User: The target is a ribonuclease/ribotoxin from Sordariales.

Target sequence: MKSYSIIVSLMAALAVGAPLEATNSNATVSNSNGTDTKIVPQAFTRFRCRNSEGAITFDKNRVFANVQNFPDRETPGLSGYPHEFSNFQGFAWDFNQWQCGNYEPLLEMPVFPDGHLYKWNVNRNAAGGESPGPARAIYTATGVIQFCGLIAHTSGNQGYFDKCEEI

Starting minibinder sequence: QLPLSLLGAAIRKLPPSAQPFMRRLVRQKEARGGSTPAERGRSPARERRLIANVLDDYLDSKPDDPDRDEIRAEIERLRQ

The predicted pose of the binder on its target:
Amino acid sequence: MKSYSIIVSLMAALAVGAPLEATNSNATVSNSNGTDTKIVPQAFTRFRCRNSEGAITFDKNRVFANVQNFPDRETPGLSGYPHEFSNFQGFAWDFNQWQCGNYEPLLEMPVFPDGHLYKWNVNRNAAGGESPGPARAIYTATGVIQFCGLIAHTSGNQGYFDKCEEI
Amino acid sequence: QLPLSLLGAAIRKLPPSAQPFMRRLVRQKEARGGSTPAERGRSPARERRLIANVLDDYLDSKPDDPDRDEIRAEIERLRQ
């Protein structure tokens, strides 16, 4: 009898004729090398950031991939990014919580829904520069680059950051 | 109150929650060279960069601030 024996049992519960689509039978490939047709509801797959211009949605995997391409540095390039993020608003991070709560510095880098790398080493006010937009990935670079959370500038008179929601 | 520096005027534009944090950083930057080992080990360059980063994020949130050129100049000075 293999460890795989259960499948399954979980299977009994599910009846997924309908994936969640939320979902669907997405437990799809959740690292599922052969163990799991189990029906686990798909985790939230996006971020939603609200700012003065409305809501912006990010695909999580695209954000994660983008963060892995960030420069391995703690000082700014010509754009002024990346740079240390002081977290004076006191955000609690939902990703890599121990590292993001214990390592310094936290860093911020602009991110965009299409996942392109911000032109961090071009003066953002010069020809060829790129506006940083409202959203930032917060991460640590100590040892290995680790994502902490997504924040964005908000509407309203505070005008500073809110943490983006997982949706 | 004492006459305010350009930096002090910029700090007053921040959300109220940021102002005590920023004033503490300014005080720490000015106290570089203090008598305790921890105070002597802190780099005033880091305090200046943190102040600049908060102001830079402020300008991104308020790009039409009427003092944006002065605040940007202060950011550049702090990052030197």

Model: Every structure here, and every gain, loss or tie, is computed rather than measured.

User: What comes of changing the binder's S to E at position 43 and S to A at 61?

Model: Predicted binding is about the same, so neither substitution is kept. Loop residue 43 goes from no lasting contact to grazing the target's T75. In helix 4, A61 loses serine's hydrogen bond to the target's G159 backbone but rests against G159 and H153, and the binder repositions. That hydroxyl seems dispensable.

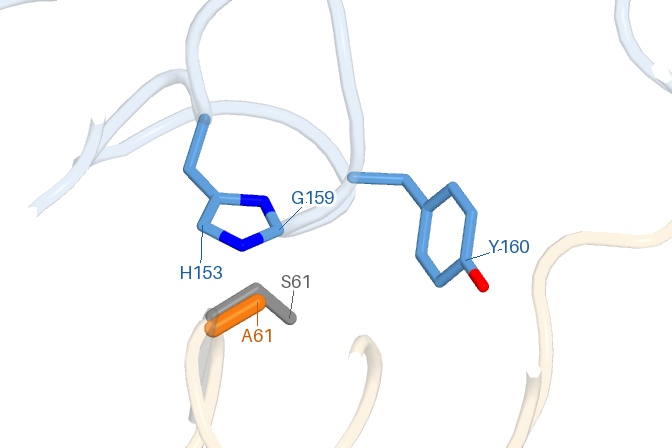
S to A at 61 beside H153, G159 and Y160, with the old side chain gray, the new one orange and target residues blue. Each close-up shows one of several predicted models, with close polar atoms joined by dashes; the discussion ignores those that don't recur across predictions.

User: How about R to G at 24 with S to A at 61?

Model: This is a better predicted binder and becomes the working design. A61 again trades its hydrogen bond for packing. In helix 2, R24 had no stable contact, and G24 only brushes the target's Y160. The binder resettles, however: its F21 backbone hydrogen-bonds to Y160, while L25 and R32 meet the target's Q89 and G90. Removing a long side chain may let helix 2 sit closer, though neither substitution is tested alone.

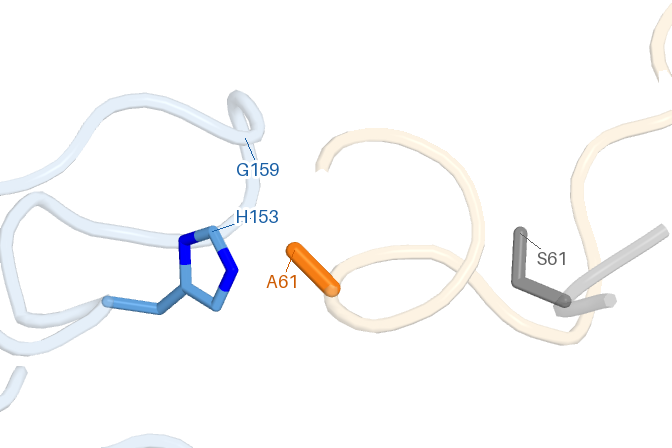
S to A at 61 near H153 and G159, with the old binder overlaid on the new pose.

User: And F to Y at 21 with R to A at 46?

Model: The pair makes a poorer predicted binder. Y21 preserves phenylalanine's contacts with the target's G159 and Y160 and adds Q158. Alanine in helix 4 cannot replace R46's salt bridges to the target's E84 and E104. The binder's R42 picks up E84, but other contacts fall away, and the missing charge seems the likelier cause.

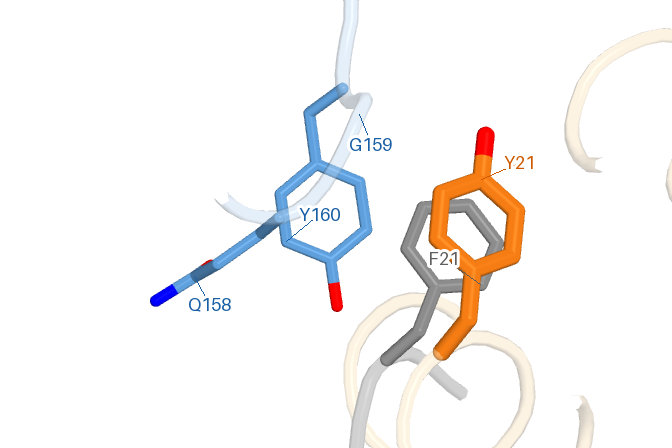
F to Y at 21 beside Q158, G159 and Y160.

User: What about Q to R at 1 with R to A at 46?

Model: Again the variant is a poorer predicted binder. Position 1, at the binder's tip, has no lasting contact either way, while A46 forfeits the same salt bridges. With both variants faring alike, the acidic patch at the target's E84 and E104 appears to need this positive partner.

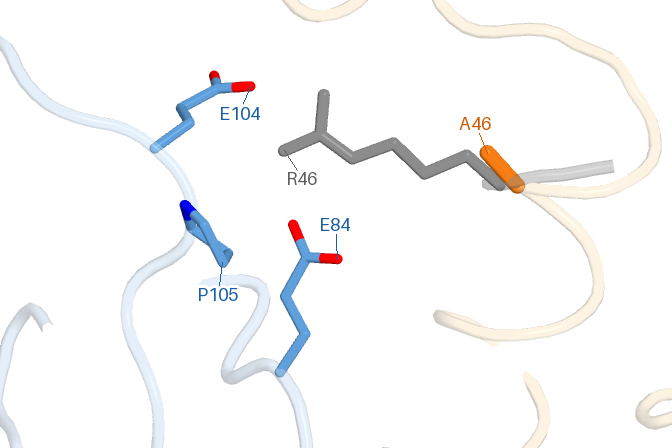
R to A at 46 near E84, E104 and P105.

User: What do V to I at 54 and A to L at 61 do?

Model: They give a poorer predicted binder. Both helix 4 residues grow yet keep the same target partners, F88 for position 54 and H153 and G159 for 61. The binder's D57 gains a salt bridge to R136, but its R32, R42 and K62 lose contacts. Extra bulk may disturb how the helix sits.

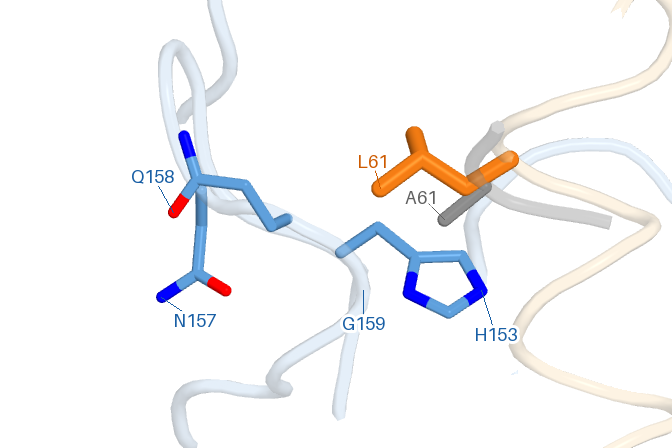
A to L at 61 among H153, N157, Q158 and G159.

User: How does K to R at 62 with R to K at 79 fare?

Model: It is a comparable predicted binder and is not adopted. Loop residue R62 retains lysine's hydrogen bond to the target's N157 backbone but loses Q158. In helix 5, K79 gives up a faint contact with the target's H83. The binder moves, but these charge-preserving swaps seem tolerated.

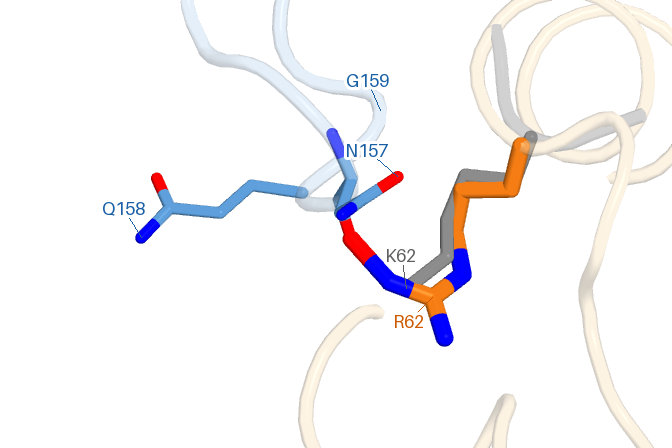
K to R at 62 beside N157, Q158 and G159.

User: And Q to R at 28 with A to L at 61?

Model: A much poorer predicted binder results. In helix 2, Q28 only skimmed the target's Q89 and Y160, whereas R28 leans on Y160. L61 still meets H153 and G159, and the binder changes position. The contacts don't explain so large a drop, but both leucine variants lose ground, suggesting little room at 61.

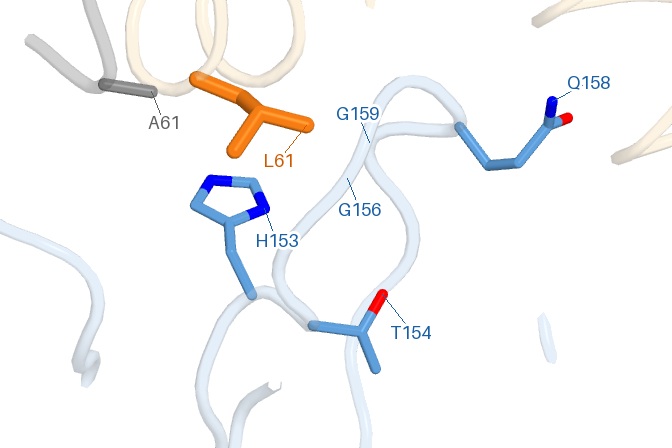
A to L at 61 among H153, T154, G156, Q158 and G159.

User: What happens with Q to V at 1 and D to W at 56?

Model: Predicted binding is essentially unchanged, and the working design stands. Position 1 still has no stable partner. In helix 4, D56's salt bridge to the target's R124 gives way to tryptophan lying across G80, Y81, H83 and R124. Broad packing may make up for the lost charge pair.

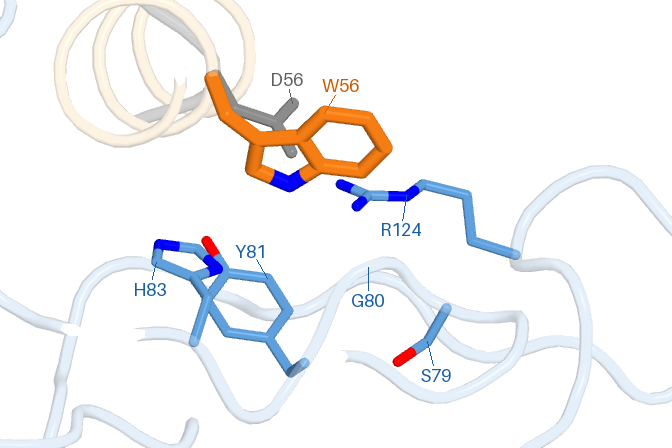
D to W at 56 beside S79, G80, Y81, H83 and R124.

User: How about V to T at 54 and D to N at 67?

Model: The result is a better predicted binder, so both enter the working design. Threonine, similar in shape to valine, stays against the target's F88, and its hydroxyl adds a hydrogen bond to S86. In helix 2, Q28 now lies against Q89 and K29 engages N87 and G90, although R32 loses a bond to the F88 backbone. Loop position 67 has no lasting contact before or after, making T54 the more plausible contributor, though it is not isolated.

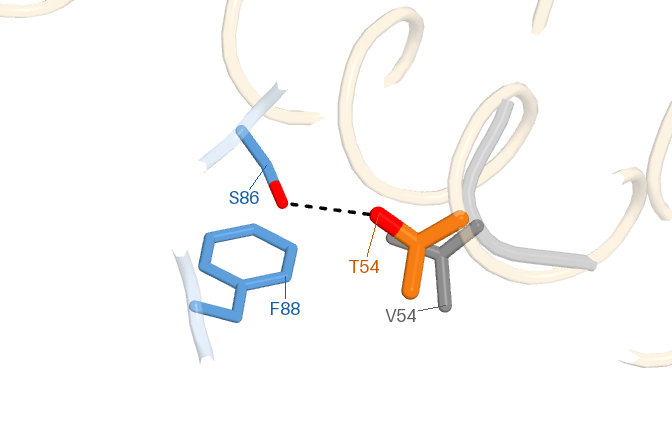
V to T at 54 beside S86 and F88.

User: What follows from M to V at 22 and L to H at 50?

Model: That variant is a far poorer predicted binder. In helix 2, the shorter V22 loses methionine's contact with the target's F88. In helix 4, H50 keeps leucine's partners, E84 and S86, and adds a hydrogen bond to E84. Yet the binder moves, and its K29 lets go of N87 and G90. New polar contacts may not repay the loss of nonpolar surface.

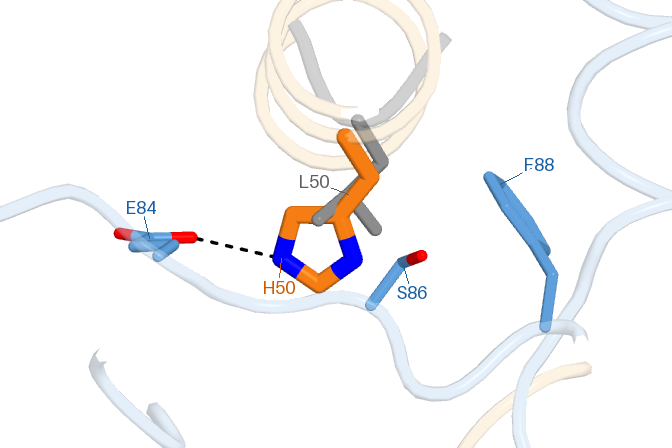
L to H at 50 near E84, S86 and F88, with the old binder overlaid on the new pose.

User: And Q to D at 28 with L to T at 50?

Model: Together they make a much poorer predicted binder. D28 loses glutamine's hydrogen bond to the target's Q89 and just grazes Y160. T50 only skims S86 and F88, where leucine sat against E84 and S86. The binder's F21, L25 and K29 also lose contacts. Both replacements are plausibly too short.

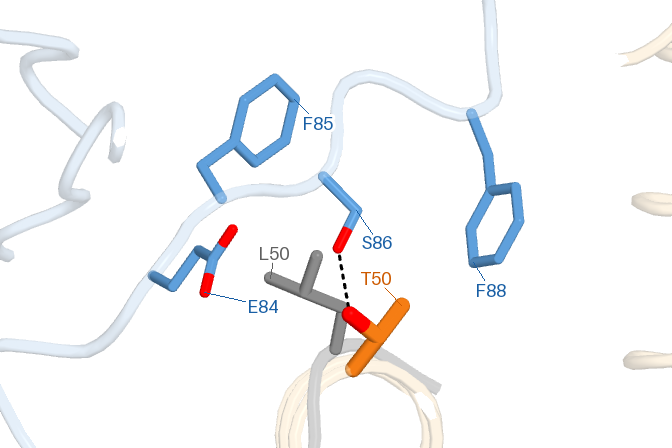
L to T at 50 near E84, F85, S86 and F88.

User: What about F to Y at 21 with D to M at 56?

Model: This is neither a better nor a poorer predicted binder, and it is set aside. Y21 keeps the contacts with the target's G159 and Y160, while M56 exchanges the R124 salt bridge for packing against G80 and H83. Position 56 again looks adaptable, and tyrosine's apparent harmlessness supports blaming its earlier setback on the loss of R46.

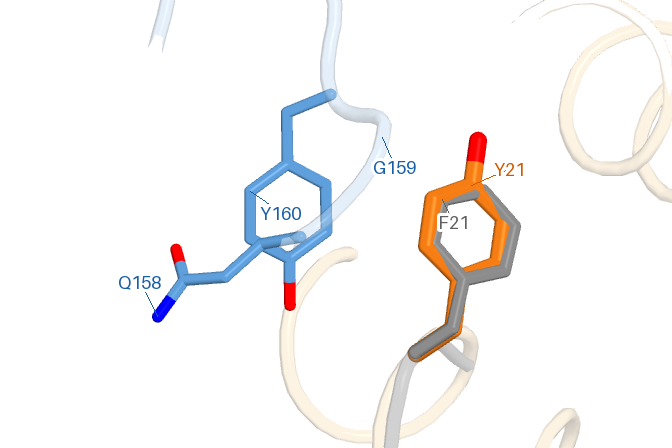
F to Y at 21 next to Q158, G159 and Y160.

User: How do Q to Y at 28 and A to L at 38 turn out?

Model: They yield a far poorer predicted binder. Y28 abandons the hydrogen bond to the target's Q89 and lies against F88. In helix 3, L38 loses alanine's slight contact with the target's N102 and E104. The binder is displaced, with F21 losing its bond to Y160 and L25 leaving Q89 and Y160. The added bulk may unseat helix 2.

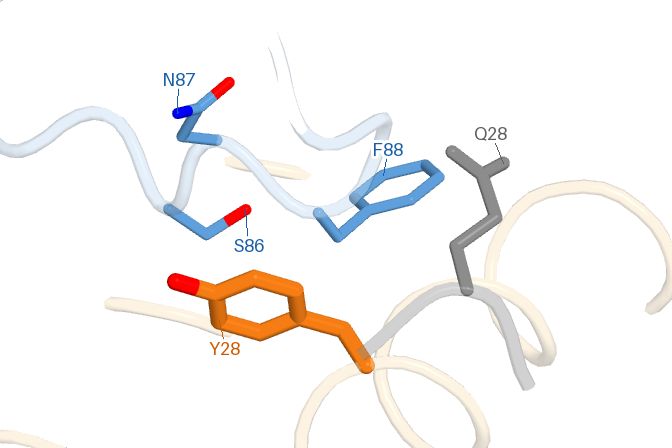
Q to Y at 28 near S86, N87 and F88, with the old binder overlaid on the new pose.

User: And L to Y at 25 with E to D at 47?

Model: The variant is a much poorer predicted binder. L25 nestled among the target's F88, Q89 and Y160, but Y25 keeps only F88. In helix 4, the shorter D47 loses glutamate's contact with F88. The binder reorients, breaking hydrogen bonds from its Q28 and K29. Either an oversized ring or reduced cover for F88 could be responsible.

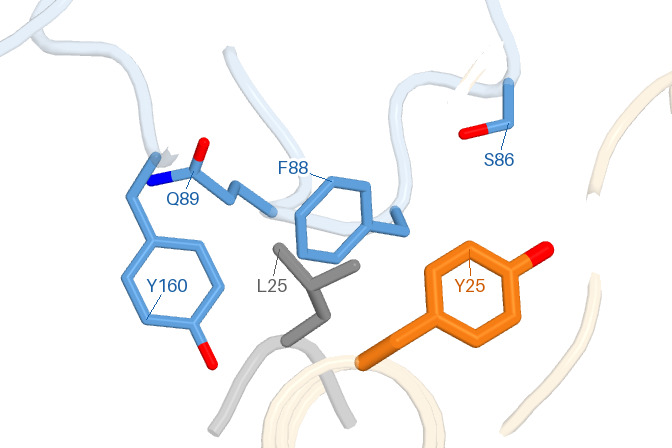
L to Y at 25 among S86, F88, Q89 and Y160.

User: What do L to F at 25 and R to H at 32 do?

Model: These helix 2 substitutions give a far poorer predicted binder. F25 retains leucine's partners, but H32 loses arginine's hydrogen bond to the target's Q89 backbone and its packing against G90 and F91. The binder's Q28 and K29 lose their hydrogen bonds too, as with tyrosine at 25. Histidine probably lacks the reach, and a ring at 25 may also disturb its neighbors.

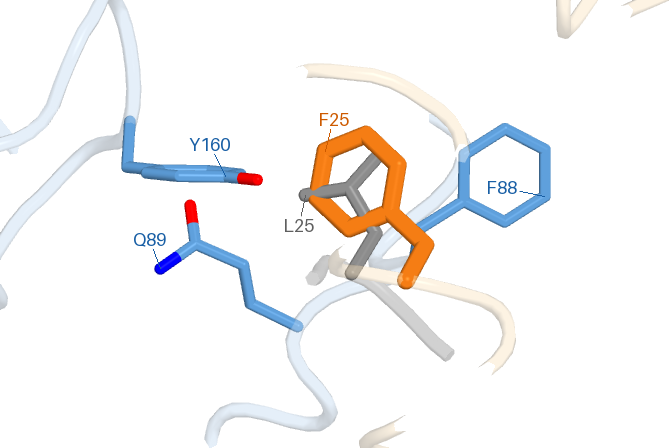
L to F at 25 beside F88, Q89 and Y160.

User: How about F to H at 21 and I to E at 51?

Model: This is a much poorer predicted binder, with no reliable placement on the target, so its new contacts are unknown. F21 lay against the target's G159 and Y160, and I51 in helix 4 against F88. Putting polar and charged groups beside those aromatic rings would be expected to weaken hydrophobic packing.

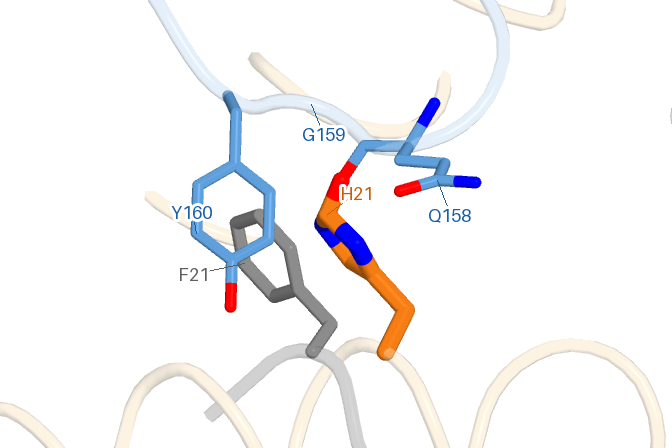
F to H at 21 near Q158, G159 and Y160.

User: What happens with D to W at both 56 and 57?

Model: A far poorer predicted binder emerges, and its binding position is too uncertain to interpret. Besides D56's salt bridge to R124, it removes D57 of helix 4, which hydrogen-bonded to the target's Y81 and lay against F161. Tryptophan at 56 was tolerated earlier, so crowding at 57, or the two rings together, is the likelier problem.

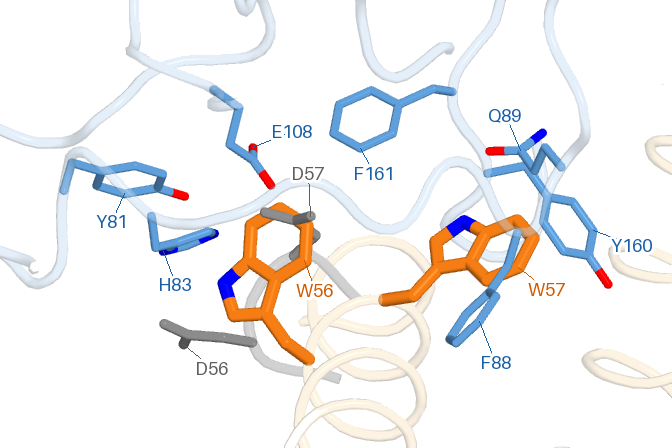
D to W at 56 and 57 near Y81, H83, F88, Q89, E108, Y160 and F161, with the variant overlaid on the earlier design's pose.

User: And L to M at 50 with D to E at 57?

Model: The outcome is a poorer predicted binder. M50 keeps leucine's contacts with the target's E84 and S86. E57 retains aspartate's contacts and adds a salt bridge to R136 and a hydrogen bond to H153, but it also presses against the like-charged E108. The binder's K29 and R42 lose contacts. Repulsion or crowding may outweigh the new bonds, though methionine could contribute.

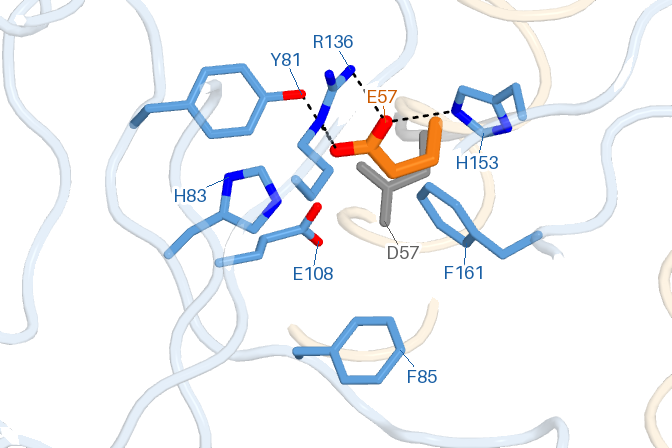
D to E at 57 among Y81, H83, F85, E108, R136, H153 and F161.

User: Which design is best overall, and what does this target want?

Model: The working design, carrying R to G at 24, V to T at 54, S to A at 61 and D to N at 67, is a far better predicted binder than the start, with a confidently modelled interface.

Final sequence: QLPLSLLGAAIRKLPPSAQPFMRGLVRQKEARGGSTPAERGRSPARERRLIANTLDDYLDAKPDDPNRDEIRAEIERLRQ

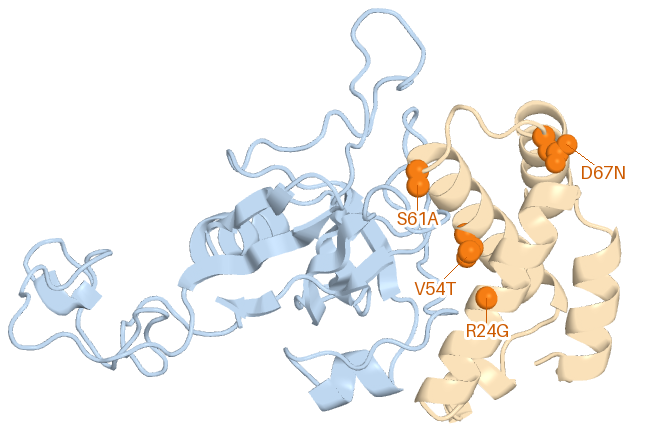
The whole final complex, with the target pale blue, the binder pale orange and side chains that differ from the start as orange spheres.

The predictions favor helices 2 and 4 closing around the target's F88, using the binder's nonpolar M22, L25 and I51, with F21 against Y160 and L50 against E84 and S86. They favor threonine at 54, which can both touch F88 and hydrogen-bond to S86. Long polar side chains at binder positions 28, 29 and 32 suit the target's N87 to F91 loop, and arginine at 46 suits its acidic E84 and E104. Small residues are favored at 24 and 61, and aspartate at 57, while 56 accepts acidic or nonpolar side chains and 21 accepts tyrosine.

Because substitutions come in pairs, individual blame remains an inference. Still, the predictions argue against removing the charge at 46, replacing the nonpolar residues at 21, 50 or 51 with polar ones, shortening 28 or 32, and adding bulk at 25, 28, 57 or 61.